The target is a CUE domain-containing protein from Micrococcales, possibly just one domain of it.

Target sequence: MDADEENAAVEKVVERLEERFPDVDPSVVEHVVDEEHHNLDGNPIRDFVPVLVEHEARDRIRTEFGNASDGTLNVPPGLEP

Starting nanobody (VHH), numbered sequentially along the chain: QVQLVESGGGLVQAGGSLRLSCAASGFTYPILIMAWYRQAPGKQRELVAAIDDEGFPFYADFVKGRFTISRGNAKNTVYLQMNSLSVEDTAVYYCATVTRDGGGILSAYWGQGTQVTVSS

Predicted starting complex, target first:
Amino acid sequence: MDADEENAAVEKVVERLEERFPDVDPSVVEHVVDEEHHNLDGNPIRDFVPVLVEHEARDRIRTEFGNASDGTLNVPPGLEP
Amino acid sequence: QVQLVESGGGLVQAGGSLRLSCAASGFTYPILIMAWYRQAPGKQRELVAAIDDEGFPFYADFVKGRFTISRGNAKNTVYLQMNSLSVEDTAVYYCATVTRDGGGILSAYWGQGTQVTVSS
């Protein structure tokens, strides 16, 4: 997968995550996806970059923002209410 | 020793179905991503479908609802149900996995591939 194909695939990740998390500000989704994409710079497994970005970004958005948007408190694992 | 064992490939008529399986063993770290890629002669390898450790699937646009990926959580096994096959689906299909070690390093592992041939 070349860099242009990789970037196009990551843009589709943004679209899918915005659809999945409609209550999260699209700019937050875009920022998180961009950060997770950058975290893979220099990583040799480029064929998996879009899949990894989606996995990491989805997990991060769900953990940090999704619980708050559905009305539940996002607490550390050891502090369950 | 890490091992990926693919099965289910073969010859099928257009419009037919195949179910691919891949069993992963010997992994020290949890498998984050399990995926199917394919490579037709003279083409680059392309993602077909992937599924993460939470069961969320990803499909390439060309799948168009014809294929379903699923994962047997207890067995580290991934399946690809392929329906409505056409000659354009003829390729070697590869099982692939991604793990993250205790230091956060990502590693990819690839199977040997299984041939899928769709005849008209």

All structures here, and all verdicts on whether a change strengthens, weakens or maintains binding, are computed rather than measured.

Q: Round 1 makes A96S and V98I in the binder's CDR3, where both original residues rest against target F48. What happens?

A: Predicted binding is about the same, so the starting design remains the current lead. Both new residues keep the F48 contact, and I98 also reaches target I45. Binder I33 and A35 gain contacts while L106 loses target I45, so gains and losses may cancel.

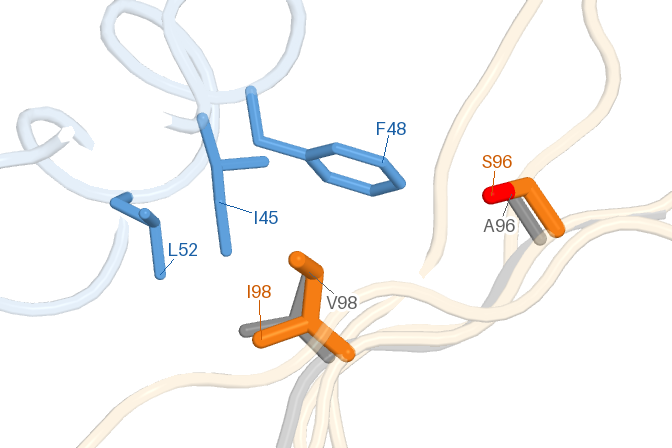
Binder A96S and V98I beside target I45, F48 and L52, with old side chains gray, new ones orange and target residues blue. In every panel, a dashed line is a polar contact in that particular model; the text follows the consensus of the predictions, so the two can differ.

Q: In CDR2, binder D53 grazes target H55, and F56 lies against target R20 and R58. How do D53R and F56R fare?

A: The pair is expected to hurt and is dropped. No reliable binding pose emerges. Added positive charge near target arginines may cause repulsion, though neither substitution is tested alone.

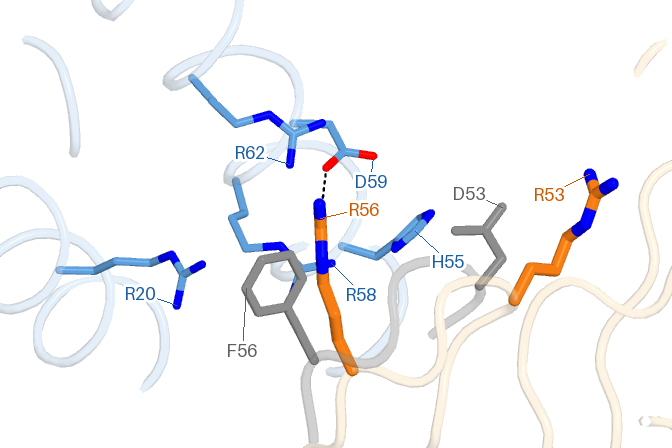
Binder D53R and F56R with target R20, H55, R58, D59 and R62.

Q: Binder L106 in CDR3 touches target I45 and L52. What does L106P do?

A: The modelled interface holds steady, and the current lead stays. Proline keeps only the L52 contact, but binder I33 now meets target L52 too, which may compensate.

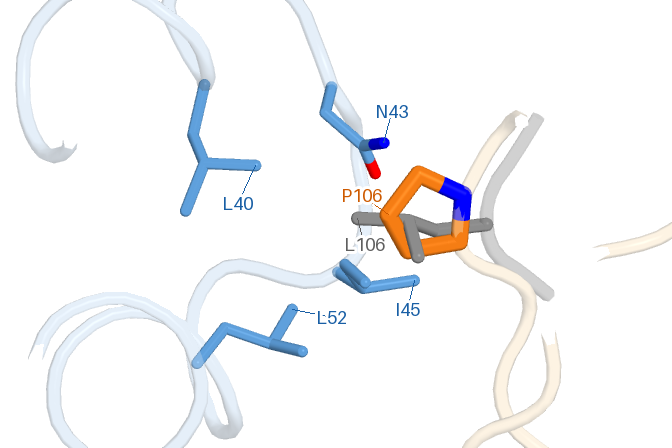
Binder L106P near target L40, N43, I45 and L52.

Q: Binder L32 in CDR1 contacts target H55, while binder E54 in CDR2 forms a salt bridge with target R62, close to the like-charged D59. What comes of L32I with E54D?

A: The result is a comparable predicted binder and is not kept. I32 only brushes target L52, whereas D54 pairs with target R58 and R62. Better charge pairing may offset the lost packing.

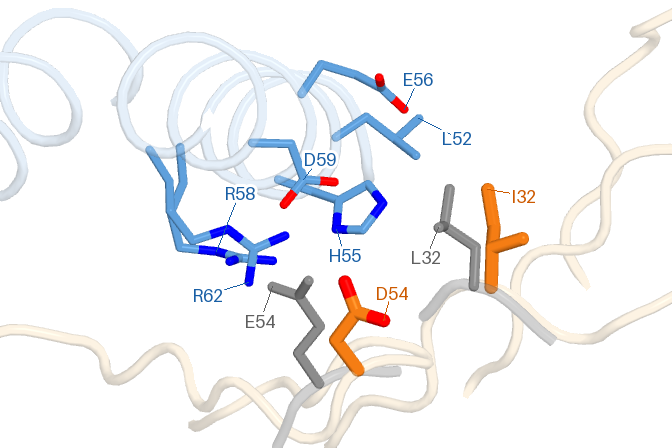
Binder L32I and E54D with target L52, H55, R58, D59 and R62.

Q: Binder T28 in CDR1 has no consistent target contact. Does T28I matter?

A: Predicted binding is essentially unchanged, and threonine stays. Isoleucine finds no lasting partner either, probably because this position lies outside the interface.

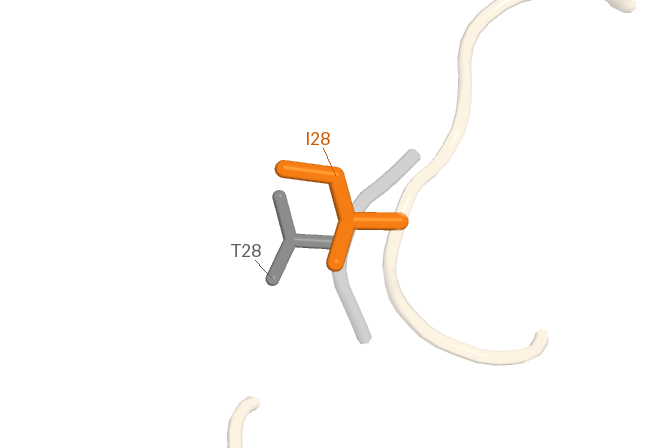
Binder T28I, with no target residue close enough to draw.

Q: Round 6 combines F58M in CDR2 with G103L in CDR3. Binder F58 leans on target R16, and G103 has no stable contact. What is the effect?

A: The pair is predicted to boost binding greatly, and this design becomes the current lead. M58 settles against target V51 and E54, and binder D61 gains contact with target K12. L103 has no steady partner. Flexible methionine may fit the helical surface better than a rigid ring, but the credit cannot be assigned to either substitution alone.

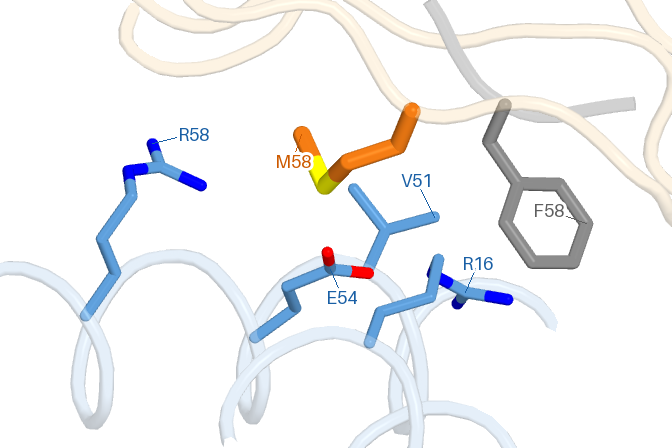
Binder F58M with target R16, V51, E54 and R58.

Q: With binder L32 on target H55, and binder M58 on target V51 and E54, what follows from L32I plus M58Y?

A: This is a poorer predicted binder and is set aside. I32 again just skims target L52. Y58 contacts target E54 and H55 and hydrogen-bonds to target R58, but leaves V51. Lost nonpolar packing at either position may outweigh the new bond.

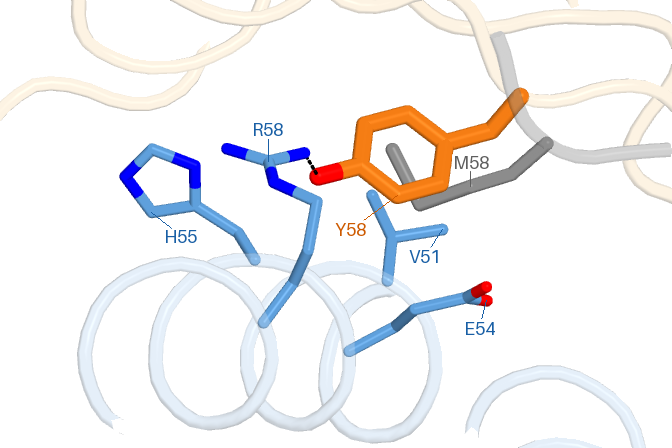
Binder M58Y with target V51, E54, H55 and R58.

Q: Binder G55 in CDR2 shares a backbone hydrogen bond with target G78, and V98 sits against target F48. What about G55Y with V98K?

A: They are predicted to diminish binding sharply and are discarded. No dependable pose is found. Lysine may bury a charge in a hydrophobic patch, or tyrosine may disturb a turn that needs glycine's flexibility.

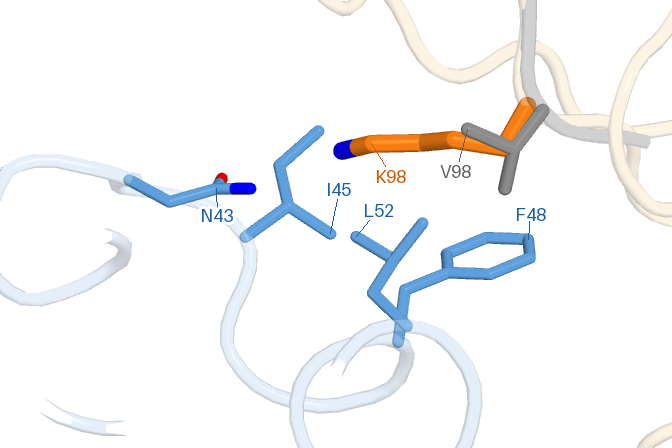
Binder V98K near target N43, I45, F48 and L52.

Q: Binder A50 in CDR2 touches target V51. How does A50E turn out?

A: It is expected to hurt badly, so alanine stays. The complex has no convincing pose, plausibly because a longer, charged side chain cannot fit where a methyl group meets valine.

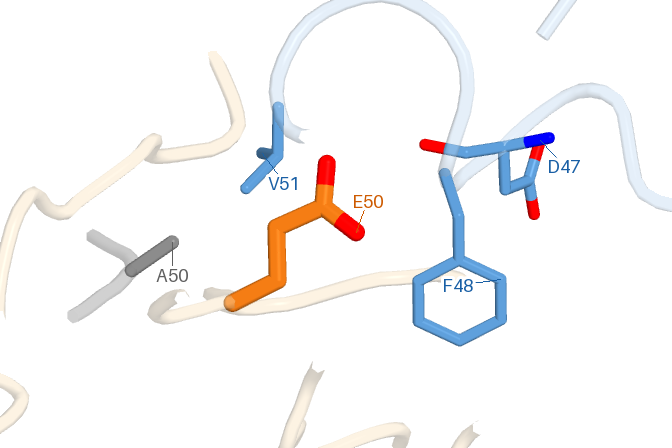
Binder A50E with target D47, F48 and V51.

Q: Round 10 returns to binder A96, which contacts target F48. What does A96F bring?

A: The modelled interface deteriorates severely, and the current lead stands. F96 still touches F48, but the pose shifts. Binder D52 loses its hydrogen bond to target H55, while L106 and A108 lose target I45 and F48, respectively. The ring probably needs more room than this site offers.

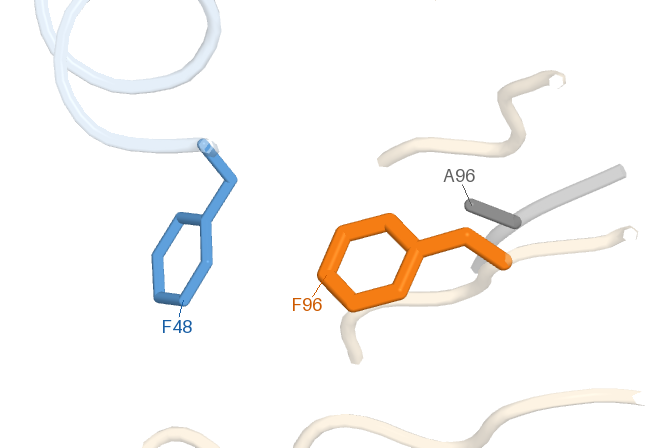
Binder A96F beside target F48.

Q: Binder E54 pairs with target R62 near D59, and G55 bonds to the backbone of target G78. What happens with E54F and G55V?

A: Predicted binding diminishes, and neither is kept. F54 lies against target H55, V55 makes no regular contact, and binder D61 leaves target K12. Losing the salt bridge, the backbone bond or both is the likely cost.

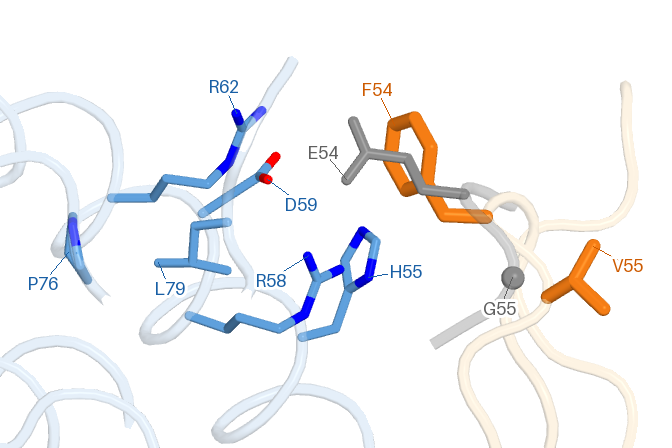
Binder E54F and G55V with target H55, R58, D59, R62, P76 and L79.

Q: In the current lead, binder L106 rests on target I45. How does L106V compare?

A: It makes a poorer predicted binder, so leucine remains. Valine only grazes target N43, I45 and L52, although binder I33 gains L52. Proline was tolerated here in the starting design while keeping a firm contact, so packing may matter more than length alone.

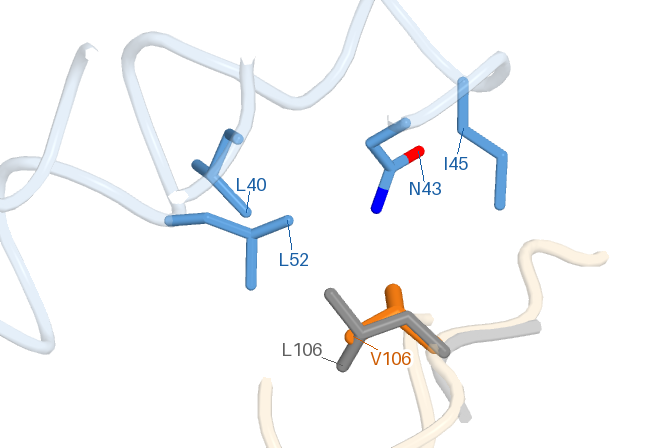
Binder L106V near target L40, N43, I45 and L52.

Q: Round 13 tries E54Q and M58F. Binder E54 forms its salt bridge with target R62, and M58 contacts target V51 and E54. What is the verdict?

A: The modelled interface deteriorates, and both are dropped. Neutral Q54 loses the bridge and lightly touches target H55 and D59, while binder D61 parts from target K12. F58 keeps methionine's partners, so the lost charge is a plausible cause, though the ring may contribute.

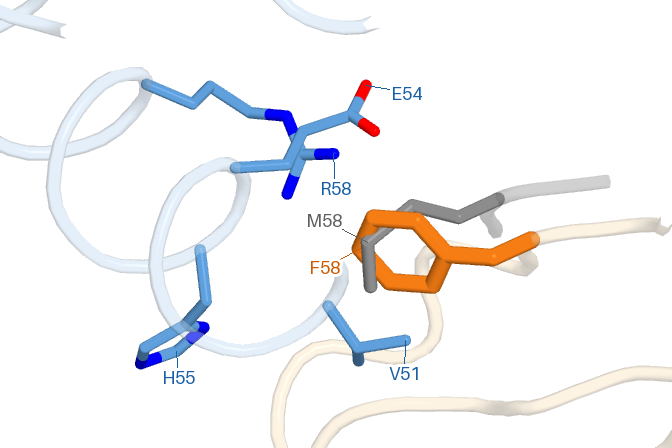
Binder M58F with target V51, E54, H55 and R58.

Q: What if binder A96, still against target F48, takes the substitution A96L?

A: The design is a far poorer predicted binder and is rejected. L96 retains F48 and binder I33 gains target L52, but D61 loses its packing and salt bridge with target K12, and L106 loses target I45. With serine tolerated and phenylalanine also costly, bulk is the likely problem.

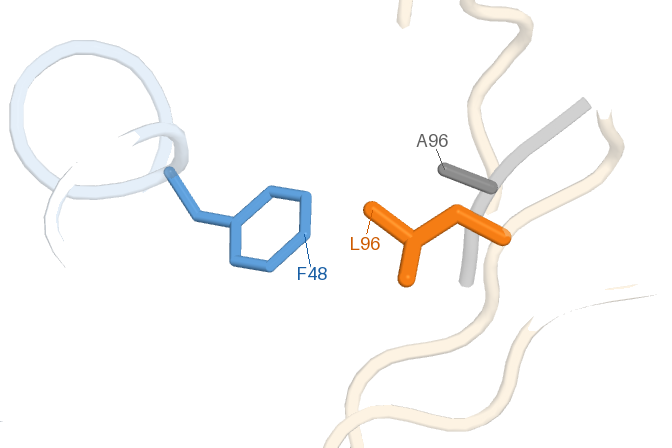
Binder A96L beside target F48.

Q: Binder A50 sits against target V51. What does A50L do?

A: It is predicted to diminish binding greatly and is not adopted. No trustworthy pose results. Since nonpolar leucine and charged glutamate both fare badly, limited space is the simplest explanation.

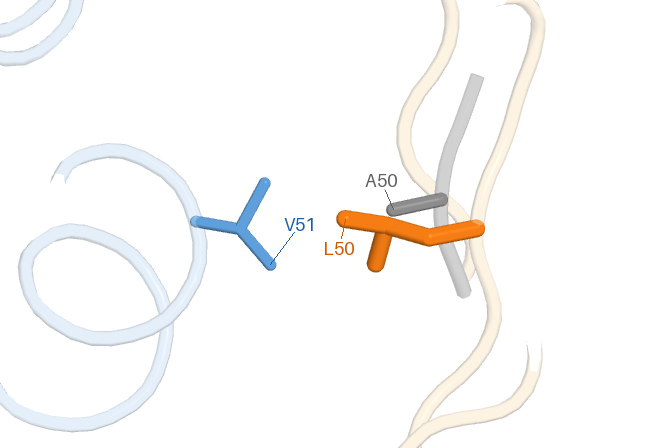
Binder A50L beside target V51.

Q: Binder F56 now contacts target R20, R58 and P76. How does F56Y fare?

A: It is expected to help, and it joins the current lead. Y56 keeps target R20 and R58, gives up P76, and both touches and hydrogen-bonds to target E54. Binder D52 loses its salt bridge to target R58. The hydroxyl's new bond seems to outweigh these losses while the ring preserves the arginine packing.

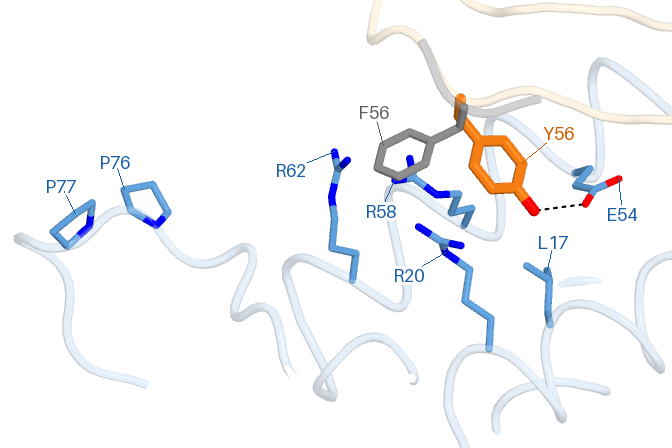
Binder F56Y with target residues including R20, E54, R58 and P76.

Q: Binder I31 in CDR1 makes no sustained target contact. What is the effect of I31P?

A: Predicted binding stays level, and the current lead is retained. Proline has no steady contact either, suggesting that this side chain contributes little to the interface.

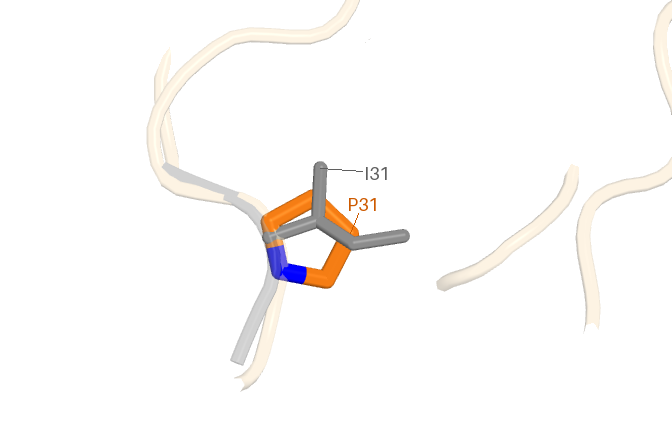
Binder I31P, with no target residue near enough to show.

The best design overall carries F56Y, F58M and G103L. It is a far better predicted binder than the starting nanobody, and its interface is modelled with moderate confidence.

Final sequence: QVQLVESGGGLVQAGGSLRLSCAASGFTYPILIMAWYRQAPGKQRELVAAIDDEGYPMYADFVKGRFTISRGNAKNTVYLQMNSLSVEDTAVYYCATVTRDGLGILSAYWGQGTQVTVSS

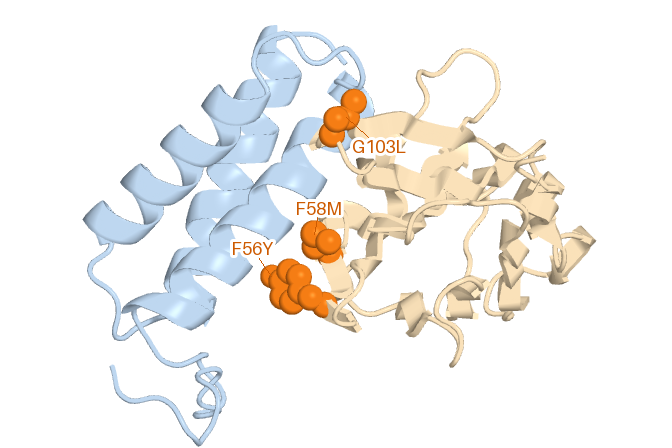
The whole final complex, with the target pale blue, the binder pale orange and side chains that differ from the start as orange spheres.

The predictions favor a binder that covers the target's hydrophobic I45, F48 and V51 with closely fitting side chains. Binder Y37, A96, V98, A108 and W110 surround F48, L106 and A108 meet I45, and I33, L47, A50 and M58 cover V51. Binder positions 50 and 96 do best small, position 98 nonpolar, and position 106 firmly packed. Methionine at 58 is favored in the company of L103, though their contributions are not separated.

Around this core, the predictions favor matched polar chemistry. Binder Y56 lays its ring against target R20 and R58 and hydrogen-bonds to target E54. An acidic residue at binder position 54 pairs with target R58 and R62, while binder L32, I33 and D52 hold target H55. Binder R45 and R100 form salt bridges with target D47 and E56, respectively, although no round tests them.

The clearest thing to avoid is bulk at binder positions 50 and 96. Paired substitutions also argue, less directly, against adding positive charge at binder 53, 56 or 98, removing the acid at 54, or replacing the glycine at 55.